The target is an L7Ae/L30e/S12e/Gadd45 family ribosomal protein from Negativibacillus.

Target sequence: MSSQQQISLLSLARRAGKLVLGFDRVAEALRDGKGKGVFCTADLSEKSRKELSFTAQKYGMQPVVLAVTMDQVQHACGKRSGVIALCDEGFSKKLSQLSQLPQDPVS

Starting minibinder sequence: QSKEEARRRMEALFERAKISEKEREALRKEFEKMTELEASIAIDIATDKVEKEEREPGKPNPTEALVAYMEALLKAARRNQ

In silico complex, binder last:
Amino acid sequence: MSSQQQISLLSLARRAGKLVLGFDRVAEALRDGKGKGVFCTADLSEKSRKELSFTAQKYGMQPVVLAVTMDQVQHACGKRSGVIALCDEGFSKKLSQLSQLPQDPVS
Amino acid sequence: QSKEEARRRMEALFERAKISEKEREALRKEFEKMTELEASIAIDIATDKVEKEEREPGKPNPTEALVAYMEALLKAARRNQ
Repeated sequence: MSSQQQISLLSLARRAGKLVLGFDRVAEALRDGKGKGVFCTADLSEKSRKELSFTAQKYGMQPVVLAVTMDQVQHACGKRSGVIALCDEGFSKKLSQLSQLPQDPVS
Repeated sequence: QSKEEARRRMEALFERAKISEKEREALRKEFEKMTELEASIAIDIATDKVEKEEREPGKPNPTEALVAYMEALLKAARRNQ
């Protein structure tokens, strides 16, 4: 249920023009001051996760690990990526909150 | 949360932000096109934005800015891609 909520949020953010996918595009969004939150998928390799953390730290940010996979991102958002930025504070805050919820369904 | 609960929260937000009836009708139309999860998420985000703007000193009444923000969120949610 938590992963379903995360995917729904990502799909919504994409349609609102607030979603950035891919390491290079995320790094650009952070450099330009547009990225308000940085996230990665559960299946992002440890090497890539470290590289993302190093890049995000340059801009005062720390990536949040999501419960979703790159395949789920591809299905919901149209592009396979393990690296995500949200360009809106509201979407970023909500996704961070959803990533901290337990697995159990909440209604 | 259920879509019915999200709808109640949306209506409360309309009263809180003093959204005009014309804009409320447009927003209701977009809301009804959403899935339950999308609606819950959109209303949570809109609620947080209203509360943040109410707490910040020196900000003018944010009602018109919030209407534009809510409309954008709800329109995005209705596209279901």

Every structure and binding outcome described here is a computational prediction, not a measurement.

## Round 1: I45S

What happens when the binder's helix 3 receives I45S?

Computed binding goes down sharply. I45 rests against the target's G90, F91 and K94, whereas the serine variant cannot be placed reliably. A small polar side chain probably leaves this hydrophobic patch uncovered. The starting design remains the parent, the best so far.

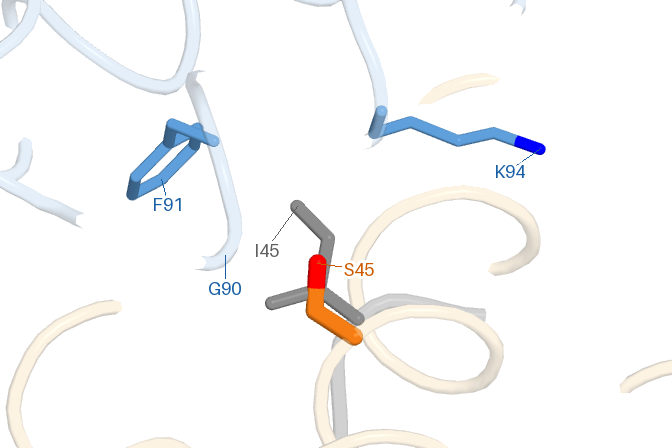
I45S laid onto the earlier design's pose near target G90, F91 and K94, with the old side chain gray, the new one orange and target residues blue. Here and below, any dashes link polar atoms that lie close in one sampled model; the description keeps to bonds found in a majority of the models.

## Round 2: A42Q

How does A42Q, also in helix 3, fare?

It underperforms in silico and is dropped. A42 only grazes target L12, and with glutamine no dependable binding mode emerges. A polar amide may be a poor neighbor for that leucine.

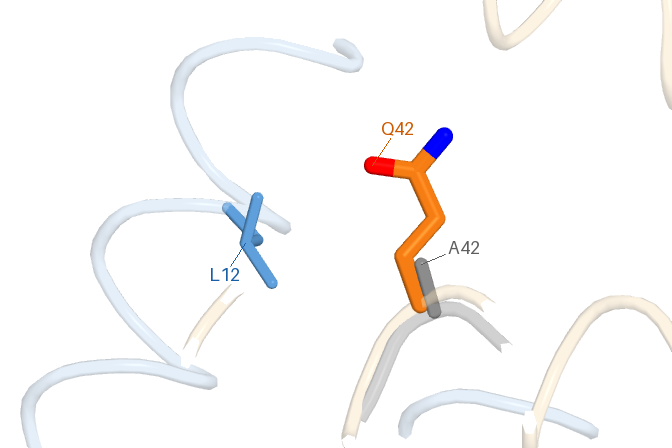
A42Q beside target L12.

## Round 3: L37M and Y69D

What comes of pairing L37M in helix 3 with Y69D in helix 4?

The pair is predicted to be harmful, so the parent stays. M37 extends leucine's contact with target Q4 to Q5 and S8. However, Y69's hydrogen bond to target D88 gives way to two neighboring negative charges. Repulsion is a likely cause, though neither substitution is tested alone.

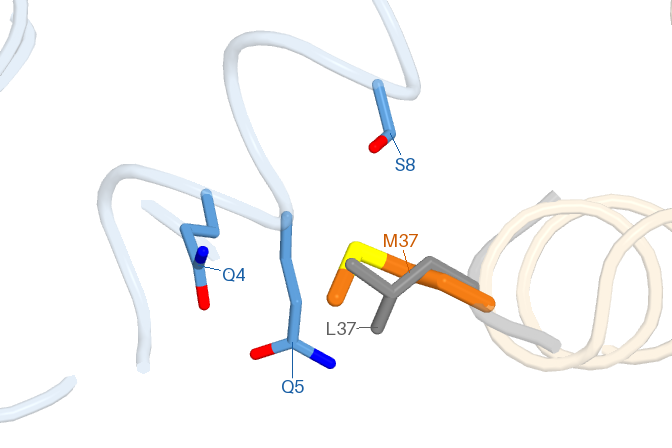
L37M with target Q4, Q5 and S8.

## Round 4: E38P

What does E38P do in helix 3?

It is predicted to be harmless, but brings no gain and is not kept. E38's salt bridge to target R15 disappears, as does binder A76's backbone hydrogen bond to R15, while proline merely brushes target S8. These links may be dispensable here.

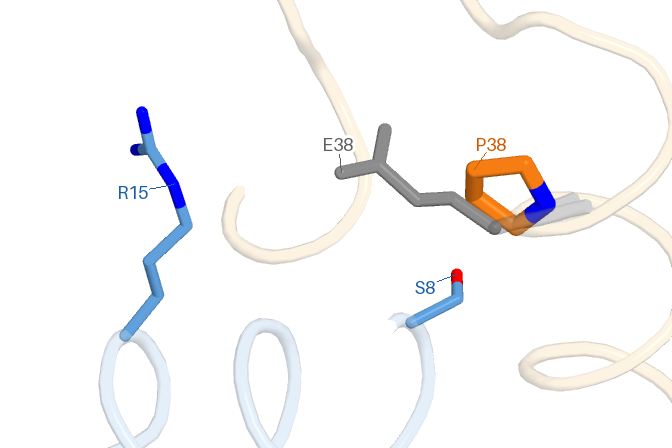
E38P near target S8 and R15.

## Round 5: R79K

How does R79K, near the binder's C-terminus, compare with the parent?

Computed binding holds about level, and the parent stays. R79 lies against target R15, while lysine finds no lasting partner. Contact between two positive side chains may have been worth little.

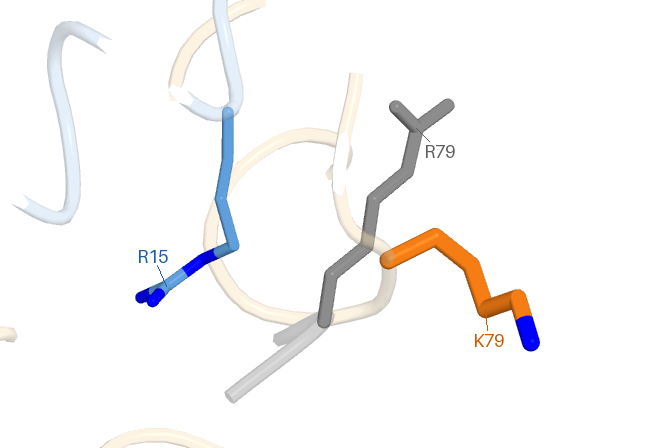
R79K near target R15.

## Round 6: D44H and A77H

What follows from D44H in helix 3 plus A77H in helix 4?

The variant is far inferior by the score and is discarded. D44 forms a salt bridge with target K94, and A77 lightly touches target L12 and R15. The double variant has no reliable placement, so lost charge pairing, crowding at 77 or both could be responsible.

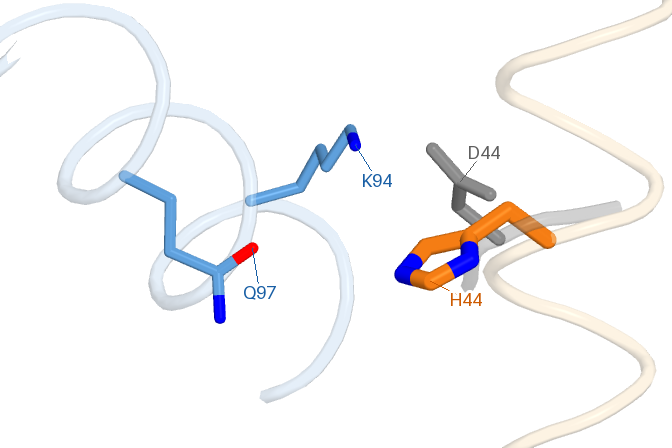
D44H with target K94 and Q97.

## Round 7: I45H

What is the effect of I45H?

It is predicted to be very harmful, and isoleucine stays. As with serine, no trustworthy complex emerges. Histidine's polar, flat ring seems a poor replacement for a branched hydrocarbon against target G90, F91 and K94.

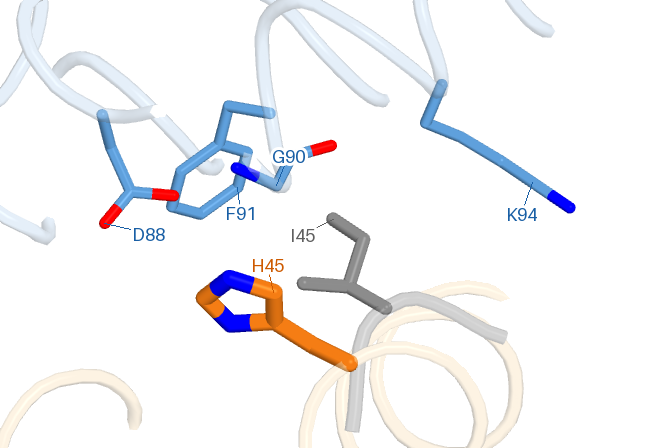
I45H among target D88, G90, F91 and K94.

## Round 8: L37I

How does the binder respond to L37I?

Computed binding goes up, making this the new parent. Leucine contacts target Q4, while isoleucine reaches both Q4 and Q5. Branching closer to the backbone may fit this end of the target helix more snugly.

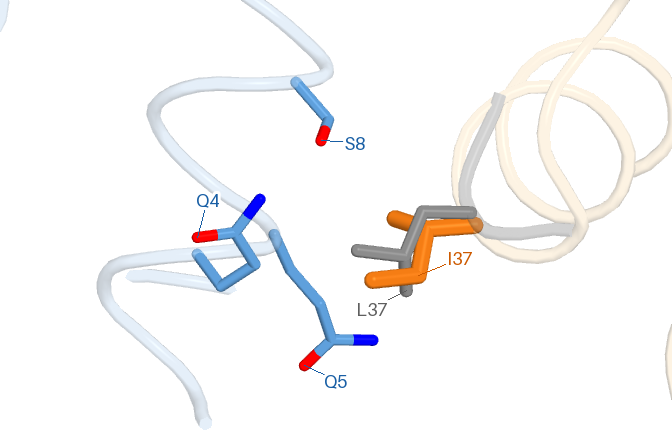
L37I with target Q4, Q5 and S8.

## Round 9: L13V and E38D

What results from L13V in helix 1 together with E38D?

The combination underperforms in silico and is set aside. Binder position 13 has no steady target contact before or after, and D38 retains the salt bridge to target R15. The contacts leave the decline unexplained.

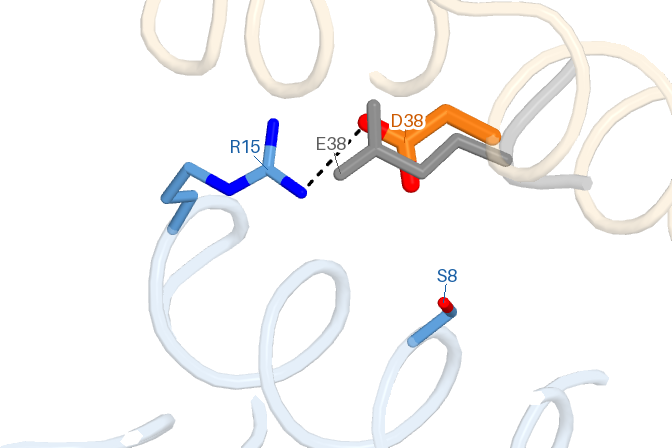
E38D near target S8 and R15.

## Round 10: D44Q and D48N

How do D44Q and D48N perform in helix 3?

Computed binding goes down, so both aspartates stay. Q44 still lies against target K94 but loses the salt bridge, and N48 gives up D48's bridge to target K93 without a replacement. Neutral amides probably complement these lysines less well, although the individual costs are unknown.

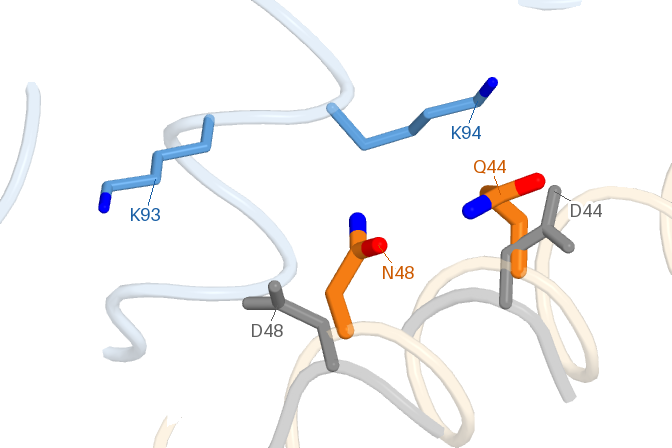
D44Q and D48N with target K93 and K94.

## Round 11: I45Y and Y69H

What happens with I45Y and Y69H together?

This variant underperforms badly in silico and is rejected. In the current parent, I45 covers target G90, F91 and K94, while Y69 only skims F91. The variant's binding mode is uncertain. Given the earlier results at 45, a bulky tyrosine there is suspect, but Y69H may contribute.

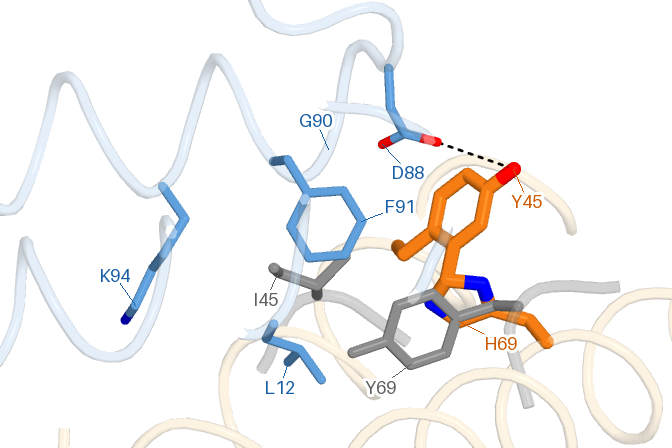
I45Y and Y69H among target L12, D88, G90, F91 and K94.

## Round 12: D48Y and Y69I

Where do D48Y and Y69I leave the design?

They are predicted to be harmless together, and the parent is retained. Y48 trades the salt bridge with target K93 for packing against G90 and K93, while I69 loses Y69's faint touch on target F91. Binder E38 and I41 gain contact with target L12, and binder K49 pairs with target D88. Gains may offset losses.

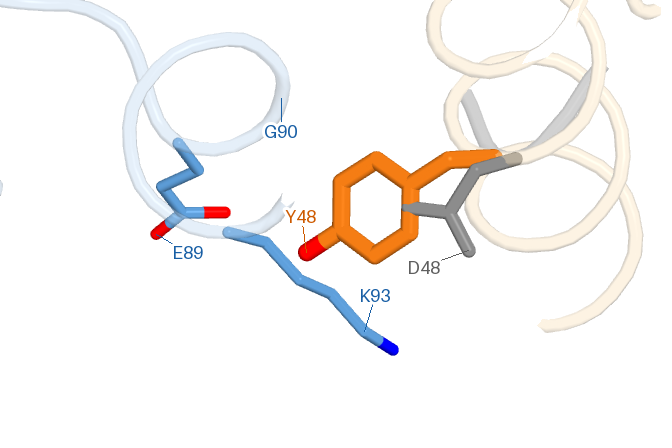
D48Y with target E89, G90 and K93.

## Round 13: M34V and A76I

What is the outcome of M34V in a binder loop with A76I in helix 4?

The pair is inferior by the score and is dropped. V34 loses methionine's marginal contact with target L12, and I76 sits against target R15 as alanine did. The extra bulk gains no new partner, but the cause of the decline is unclear.

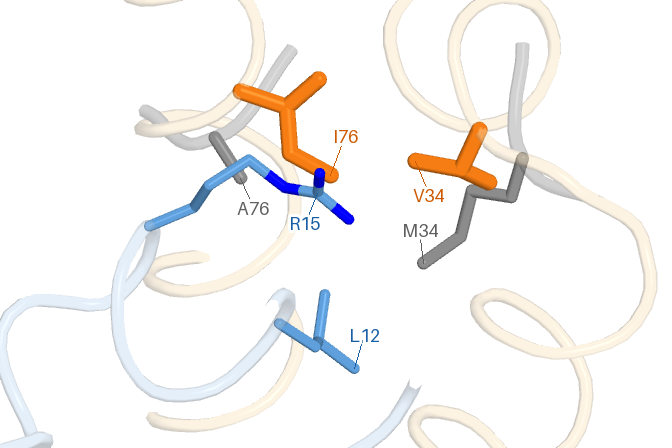
A76I and M34V near target L12 and R15.

## Round 14: E30D and E38D

What does E30D in helix 2 do alongside E38D?

The variant outperforms the parent in silico and replaces it. Neither residue at binder position 30 steadily touches the target, and the shorter D38 keeps the salt bridge to target R15. The contacts do not explain the gain. E38D also appeared in round 9's losing pair, so it cannot be credited alone.

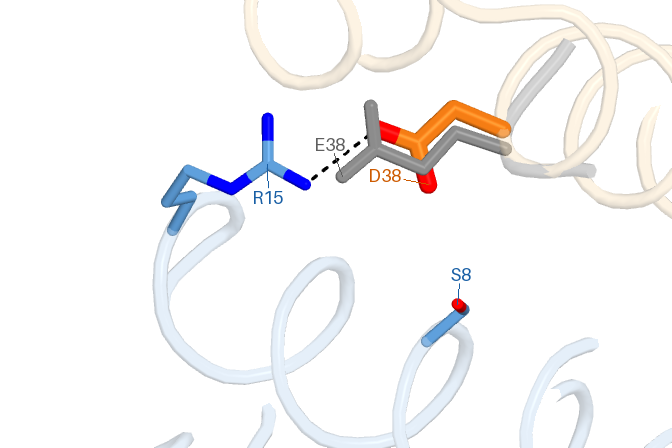
E38D with target S8 and R15.

## Round 15: A77G

How does A77G in helix 4 turn out?

It is predicted to be helpful and is carried forward. In this parent, A77 makes a backbone hydrogen bond to target R15, whereas glycine only grazes target L12 and R15. Losing a methyl group might ease crowding, but the contacts show no obvious benefit.

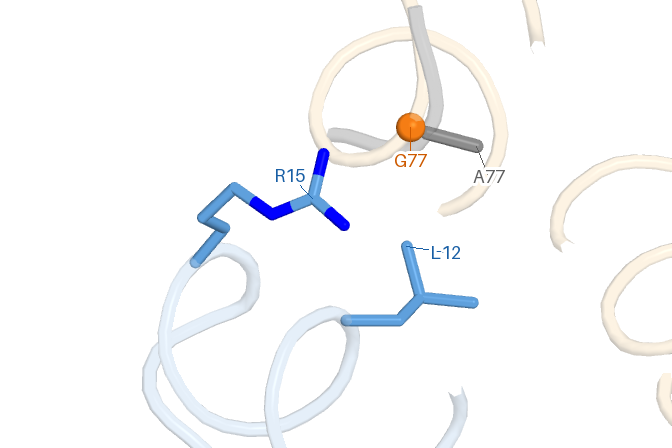
A77G near target L12 and R15.

## Round 16: A42I

What does A42I change?

Computed binding stays about the same, and the parent stands. A42 has no steady target contact here, while isoleucine settles against target L12, as binder D38 and I41 now do too. Unlike glutamine, this hydrophobic side chain is tolerated, yet more contact brings no clear gain.

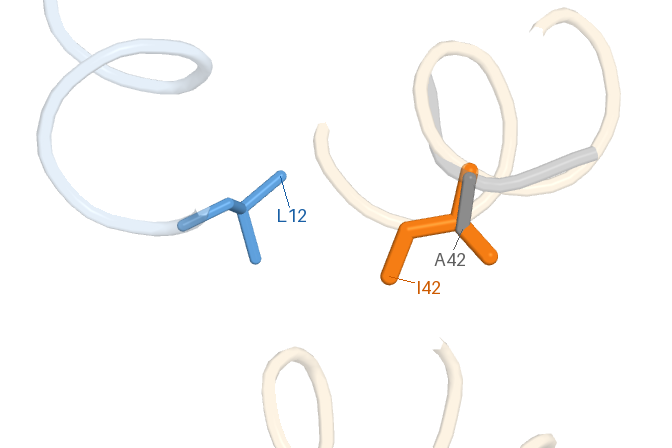
A42I beside target L12.

## Round 17: A12E and P62A

What comes of A12E in helix 1 and P62A in a binder loop?

The pair is predicted to be harmless and is not adopted. Neither position has a stable target contact before or after, which fits the unchanged result.

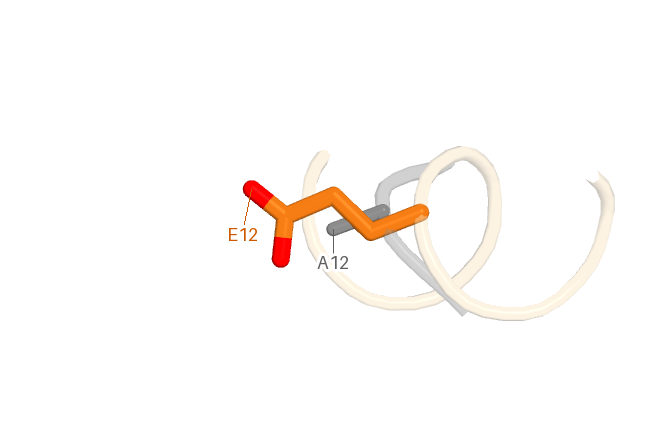
A12E, with no target residue close enough to be drawn.

## Round 18: A42I and L74F

How does A42I fare with L74F in helix 4?

The variant is superior by the score, and both substitutions are kept. Binder I42, D38 and I41 again gain contact with target L12, while neither L74 nor F74 steadily touches the target. Since A42I alone was neutral on the same parent, L74F appears to make the difference, perhaps through packing within the binder. Whether it needs I42 is untested.

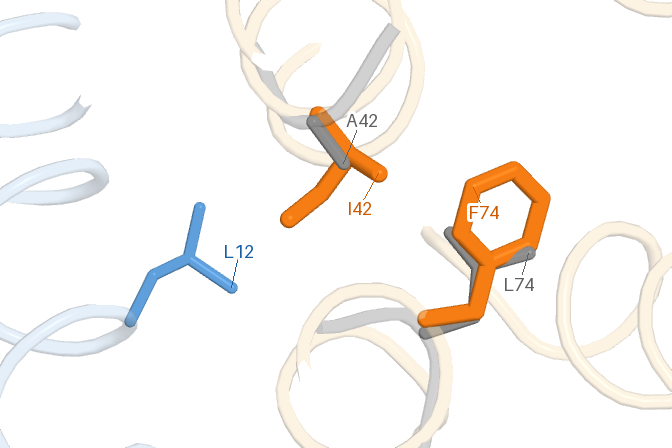
A42I and L74F, shown with target L12.

## What the predictions favor

The best design carries E30D, L37I, E38D, A42I, L74F and A77G. It far outperforms the starting design in silico, and its interface is predicted with confidence.

Final sequence: QSKEEARRRMEALFERAKISEKEREALRKDFEKMTEIDASIIIDIATDKVEKEEREPGKPNPTEALVAYMEALFKAGRRNQ

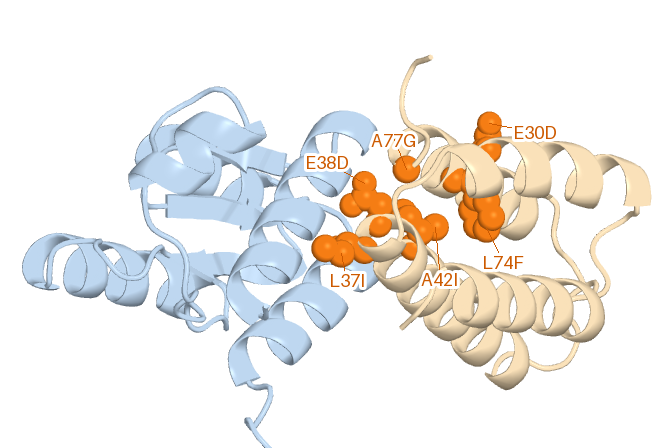
The final complex, with the target pale blue, the binder pale orange and side chains that differ from the start as orange spheres.

The predictions favor a hydrophobic face on binder helix 3. I45 covers target G90, F91 and K94, with binder L73 also against F91. Along another target helix, binder I37 meets Q4 and Q5, I41 meets S8, L9 and L12, and I42 adds cover on L12.

Complementary charges border this face: binder D44 pairs with target K94, D48 with K93, K52 with E89 and D38 with R15. The bridges from 38 and 48 appear replaceable, the latter in a variant with tyrosine there. On helix 4, Y69 hydrogen bonds to target D88, and A76 lies against target R15 and A16, with a backbone hydrogen bond to R15. Glycine is preferred to alanine at 77.

The clearest things to avoid are serine or histidine at 45 and glutamine at 42. Evidence from paired substitutions also cautions against tyrosine at 45, an acid at 69 facing target D88, bulk at 76 or 77, and neutralizing D44 and D48 together.